Target, a ThiamineS protein from Methanosalsum: MSKKINLKLLMGNKSEKKMDVDDECTYEELLNILDINPETVLVLNNGQAVPLDEIIDSGDLTILKIVSGG

Starting antibody Fv: VH: QVQLVQSGAEVKKPGASVKVSCKASGYTFTFNDIHWVRQAPGQGLEWMGYIKTSNGATEYNQKFKDRVTMTRDTSTSTVYMELSSLRSEDTAVYYCARVVGKRYGMSYWGQGTLVTVSS VL: DVVMTQSPLSLPVTLGQPASISCRSSQSLLDSRGDNLLHWFQQRPGQSPRRLIYKVSKRSSGVPDRFSGSGSGTDFTLKISRVEAEDVGVYYCSQSLHTPPTFGGGTKVEIK

The site is strongly acidic. It spans target Asp22 in a strand, Glu28, Glu29, Asn32 and Ile33 in a helical region, and loop residues including Met1, Asp23, Glu24, Asp53, Glu54 and Ile55. Every structure and binding outcome described here is computed, not measured. Numbering is sequential along each chain, with antibody residues marked VH or VL. Each variant is compared with the baseline, the best design up to that point.

## Variant 1

VH Thr28Leu, in CDR-H1, leaves predicted binding about the same. Leucine keeps the backbone hydrogen bond and packing with target Glu29 and also reaches Asn32 and Ile33, while VH Arg98 gains a salt bridge to Glu29. The extra contacts bring no clear benefit, and the starting design remains the baseline.

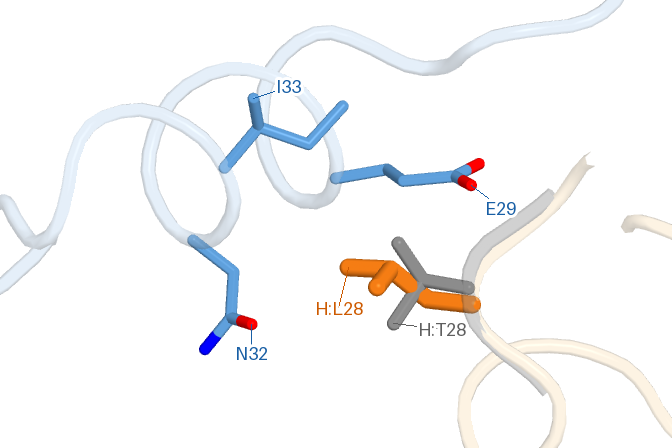
VH Thr28Leu beside target Glu29, Asn32 and Ile33, with the old side chain gray, the new one orange and target residues blue. These views use one predicted model apiece and draw its polar contacts as dashes; the description keeps to bonds found in a majority of the models.

## Variant 2

With VH Phe31Trp/VL Arg33Lys, predicted binding is far weaker. In the baseline, the CDR-H1 phenylalanine lies against target Glu28, Glu29 and Asn32, and the CDR-L1 arginine pairs with Asp53 and Glu54. The variant has no reliable docking geometry. Tryptophan may be too bulky, or lysine less able to span neighboring carboxylates.

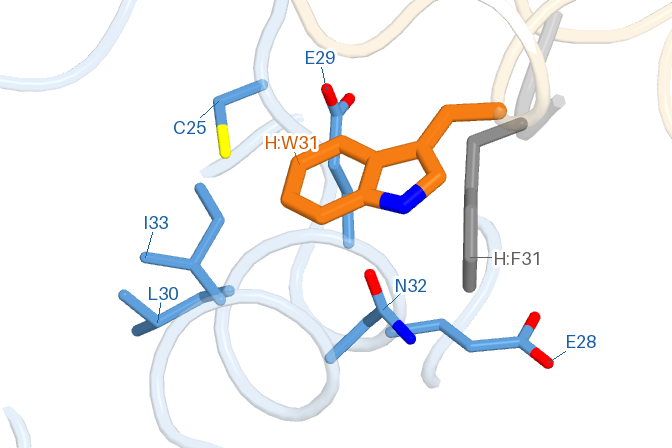
VH Phe31Trp overlaid on the baseline pose, near target Glu28, Glu29 and Asn32.

## Variant 3

VH Ser107Lys/VL Ser61His ranks worse. The CDR-H3 serine donates a hydrogen bond to target Glu24, and the CDR-L2 serine touches Asp23. Lysine complements these acids in charge, but either larger residue may crowd the site. The new contacts are uncertain.

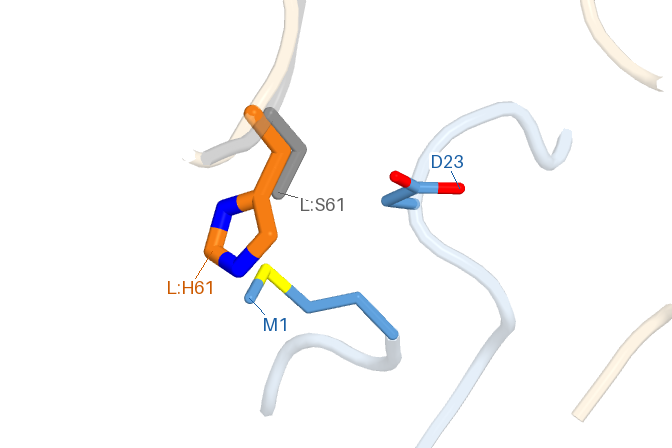
VL Ser61His overlaid on the baseline pose, near target Met1 and Asp23.

## Variant 4

VH Arg98Lys/Tyr104Ser, both in CDR-H3, comes out far behind in the prediction. Arg98 forms a salt bridge with target Asp22, while Tyr104 packs against Glu54 and Ile55, hydrogen bonding to the former and to the backbone of the latter. The variant cannot be placed confidently. Lysine keeps the charge without arginine's geometry, and serine lacks the ring's reach, so either could be responsible.

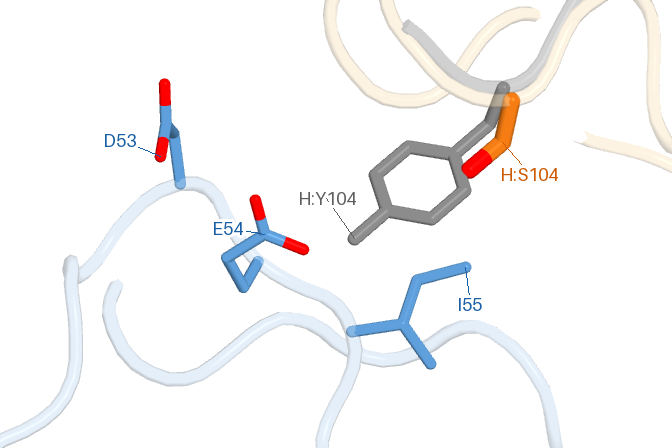
VH Tyr104Ser overlaid on the baseline pose, near target Asp53, Glu54 and Ile55.

## Variant 5

VH Gly26Lys/Ser107His ranks far worse. Gly26 in CDR-H1 only grazes target Asp22, whereas Ser107 bonds to Glu24. No dependable complex emerges, although crowding by histidine is one possible cause.

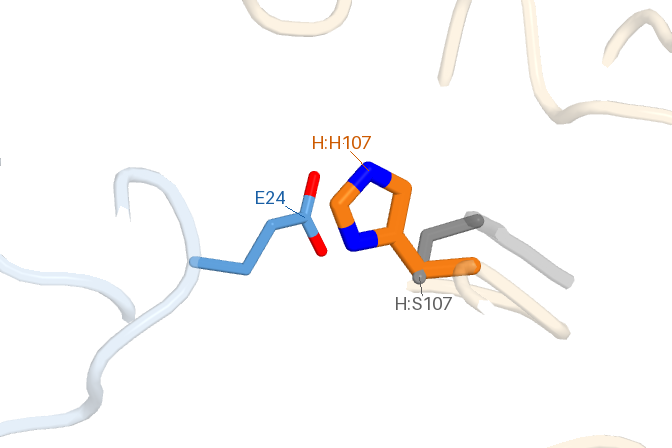
VH Ser107His beside target Glu24.

## Variant 6

For VH Tyr104Asp/Ser107Ile, predicted binding is much weaker. Aspartate replaces the ring on target Glu54 and Ile55 with a potentially repulsive charge, and isoleucine has no hydroxyl for Glu24. These explanations are tentative because the pose is unresolved.

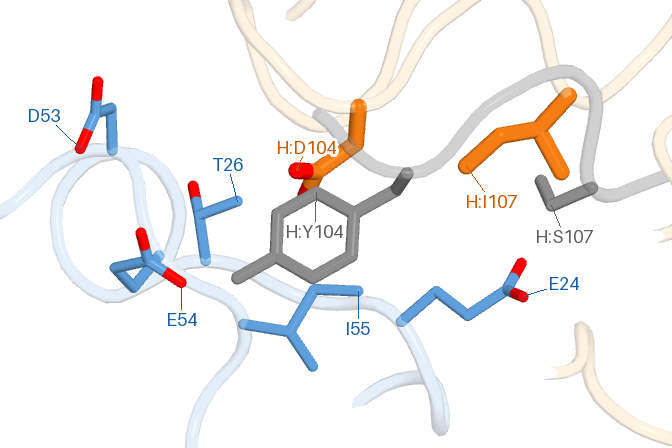
VH Tyr104Asp/Ser107Ile with target Glu24, Glu54 and Ile55.

## Variant 7

VH Val100Arg/Tyr104Leu falls well behind in the prediction. Val100 in CDR-H3 rests against target Glu24, where arginine suits the charge but may not fit. Leucine cannot reproduce the tyrosine's hydrogen bonds to Glu54 and Ile55. Neither new residue has a trustworthy placement.

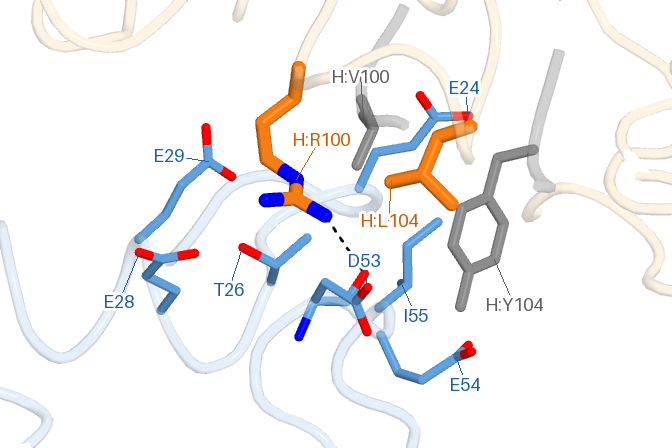
VH Val100Arg/Tyr104Leu with target Glu24, Glu54 and Ile55.

## Variant 8

VH Asn32Tyr/VL Leu97Glu ranks better and becomes the baseline. Asn32 in CDR-H1 scarcely reaches target Glu29, whereas tyrosine packs against Glu24 and Glu29 and hydrogen bonds to Asp22. VL position 97, in CDR-L3, has no lasting target contact before or after, so the tyrosine is the likelier contributor, though it is not tested alone.

VH Tyr108 also gains a hydrogen bond to the target Met1 backbone. VH Val2 loses its contact with target Asp22, VH Thr28 its backbone bond to Glu29, and VH Phe31 its packing on Glu28.

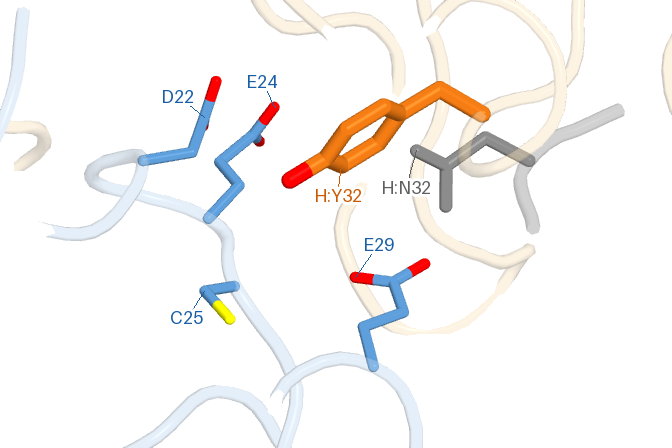
VH Asn32Tyr with target Asp22, Glu24 and Glu29.

## Variant 9

Predicted binding is weaker with VH Ser107Asn/Tyr108Gln. Asparagine preserves the hydrogen bond to target Glu24 and adds packing, but glutamine gives up the CDR-H3 tyrosine's contacts with Met1 and Asp23. VH Arg98 also loses a salt bridge to Glu24. These losses appear to outweigh VH Thr28's renewed contact with target Glu29.

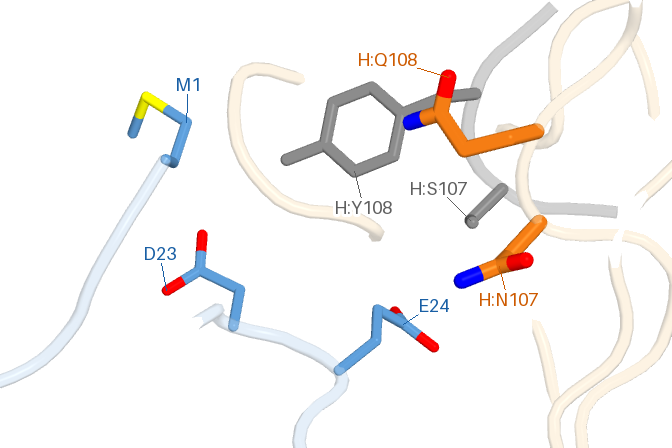
VH Ser107Asn/Tyr108Gln with target Met1, Asp23 and Glu24.

## Variant 10

VH Tyr108Asp/VL Ser61Ile ranks much worse. Both original residues contact target Met1 and Asp23, and the variant finds no convincing pose. A carboxylate near Asp23 is a plausible cause, but the bulkier isoleucine may contribute.

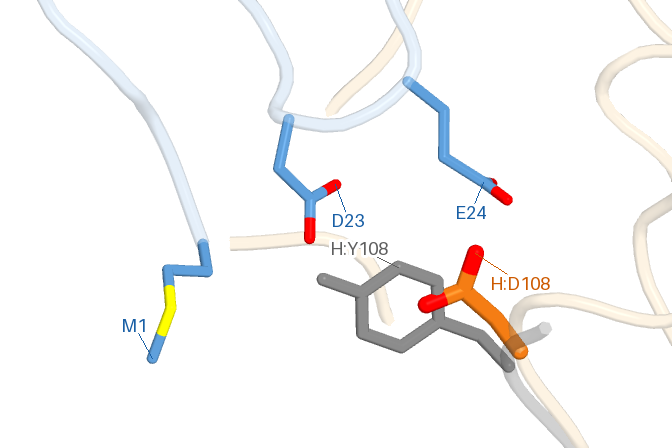
VH Tyr108Asp overlaid on the baseline pose, near target Met1, Asp23 and Glu24.

## Variant 11

VH Gly101Lys comes out ahead in the prediction and is carried forward. The CDR-H3 glycine makes no persistent contact, while lysine forms a salt bridge with target Glu28 and packs against Asp53. This single mutation probably helps by bringing positive charge within reach of these acids without sacrificing an existing side chain.

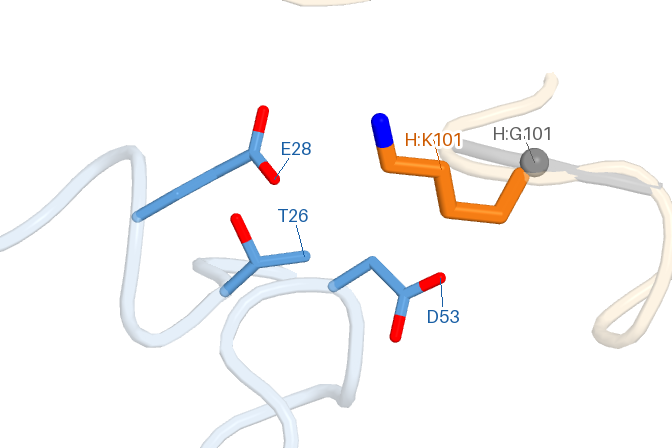
VH Gly101Lys with target Thr26, Glu28 and Asp53.

## Variant 12

VH Gly26Pro/Thr28Leu gives stronger predicted binding and becomes the baseline. Neither original residue now holds a steady contact. Leucine packs against target Glu29, while proline stays off the target and may stiffen CDR-H1. Meanwhile, VH Tyr32 loses its hydrogen bond to target Asp22, and VH Arg103 and Tyr104 lose their polar links to Glu54.

The contacts do not readily explain the gain. Thr28Leu alone is neutral in the starting design, so the benefit may depend on proline or on the intervening mutations.

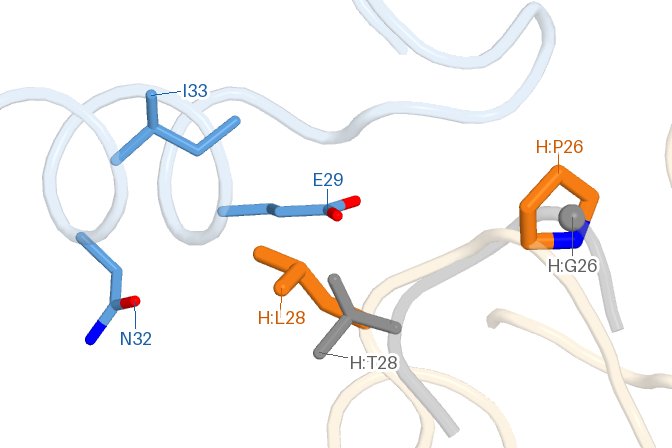
VH Gly26Pro/Thr28Leu with target Glu29, Asn32 and Ile33.

## Variant 13

VH Tyr104Leu/Ser107Pro ranks far worse. The new side chains cannot supply the hydrogen bonds to the target Ile55 backbone and Glu24, and proline may distort CDR-H3. How the variant would dock is unclear.

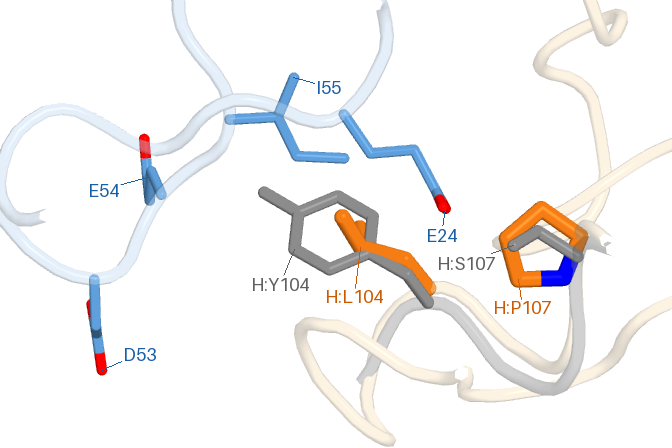
VH Tyr104Leu/Ser107Pro overlaid on the baseline pose, near target Glu24 and Ile55.

## Variant 14

VH Leu28Thr/VL Arg33Tyr comes out behind in the prediction. Threonine drops the packing on target Glu29, and tyrosine merely brushes Asp53 where arginine pairs with Asp53 and Glu54. The lost charge is a likely factor, but the two effects cannot be separated.

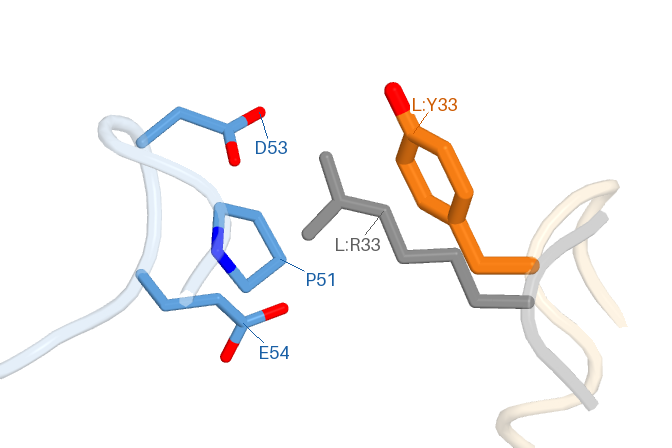
VL Arg33Tyr with target Pro51, Asp53 and Glu54.

## Variant 15

With VH Arg98Leu/VL Arg33Tyr, predicted binding is far weaker and no credible pose remains. VH Arg98 bridges target Asp22, Asp23 and Glu24 in the baseline, so the pair removes positive charge from that cluster as well as from Asp53 and Glu54. The steeper drop than in variant 14 suggests that Arg98 matters.

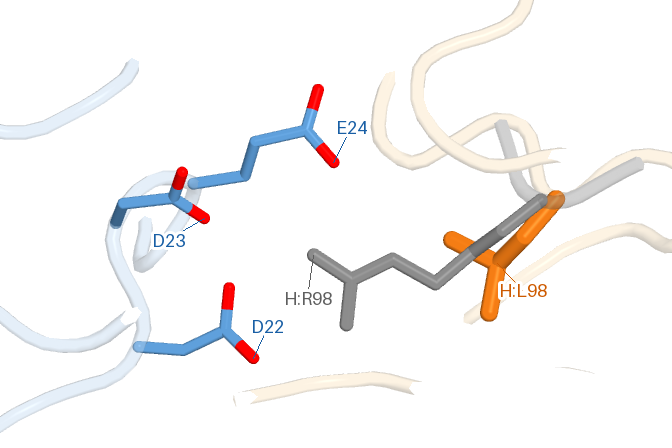
VH Arg98Leu overlaid on the baseline pose, near target Asp22, Asp23 and Glu24.

## Variant 16

VH Ser54Asp ranks about level, and the baseline stays. Neither residue at this CDR-H2 position engages the target, which probably explains why the negative charge is tolerated.

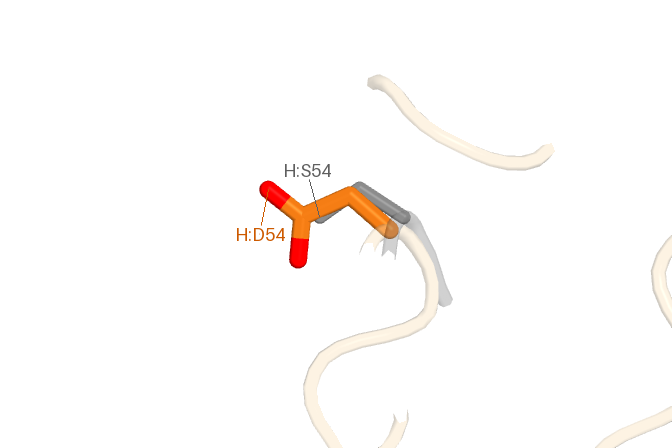
VH Ser54Asp, with no target residue close enough to be drawn.

## Variant 17

VH Tyr108Asp alone makes predicted binding much weaker. Tyrosine hydrogen bonds to target Asp23 and the Met1 backbone and packs against Asp23, whereas the aspartate variant has no well-defined pose. This mutation is therefore sufficient for a large loss, presumably through the missing ring and hydroxyl, charge repulsion, or both.

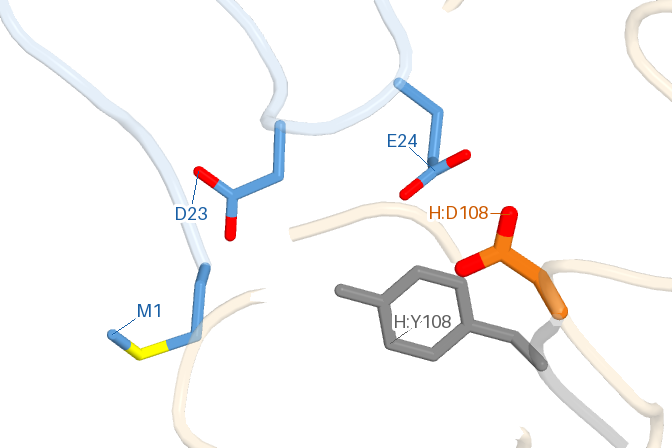
VH Tyr108Asp with target Met1, Asp23 and Glu24.

## Variant 18

VH Leu28Asn/Tyr108Asn comes out far behind in the prediction. It replaces the residues that contact target Glu29, Met1 and Asp23, and the docking becomes unreliable. Asparagine is uncharged, which hints that losing the tyrosine is costly even without repulsion, although position 28 may share the blame.

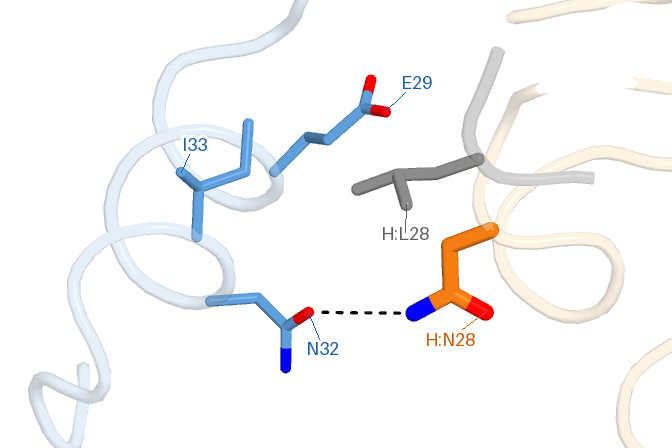
VH Leu28Asn with target Glu29, Asn32 and Ile33.

## Final design

The best design overall is variant 12: VH: QVQLVQSGAEVKKPGASVKVSCKASPYLFTFYDIHWVRQAPGQGLEWMGYIKTSNGATEYNQKFKDRVTMTRDTSTSTVYMELSSLRSEDTAVYYCARVVKKRYGMSYWGQGTLVTVSS VL: DVVMTQSPLSLPVTLGQPASISCRSSQSLLDSRGDNLLHWFQQRPGQSPRRLIYKVSKRSSGVPDRFSGSGSGTDFTLKISRVEAEDVGVYYCSQSEHTPPTFGGGTKVEIK

It carries VH Gly26Pro/Thr28Leu/Asn32Tyr/Gly101Lys and VL Leu97Glu. Predicted binding is far stronger than for the starting design, with moderate confidence in the modelled interface.

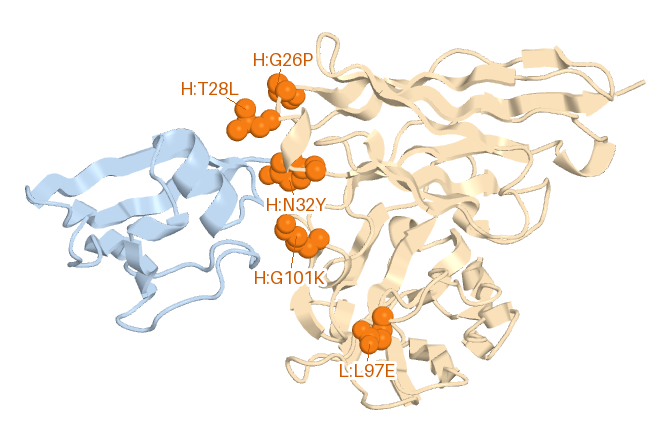
The final complex, with the target pale blue, the binder pale orange and the side chains that differ from the start as orange spheres.

## What the predictions favor

The predictions favor well-placed positive charge: VH Arg98 at target Asp22, Asp23 and Glu24, VH Lys101 at Glu28, VL Arg33 at Asp53 and Glu54, and the untested framework residue VL Arg51 at Glu24. They also favor tyrosines that combine packing with hydrogen bonding: VH Tyr108 at target Met1 and Asp23, VH Tyr104 at Ile55, and VH Tyr32 around Glu24 and Glu29. VH Leu28 and Phe31 cover the helical region, while the compact VH Val100 and Ser107 sit against target Glu24.

The changes to avoid are replacing VH Tyr104 or Tyr108, removing the interface arginines, and placing a carboxylate beside the target's acids. Positive charge is not enough in itself, since variants with new basic residues at VH 26, 100 or 107 all rank worse. Most of this evidence comes from paired mutations, and the clearest single-position findings are the predicted benefit of VH Lys101 and the large cost of VH Tyr108Asp.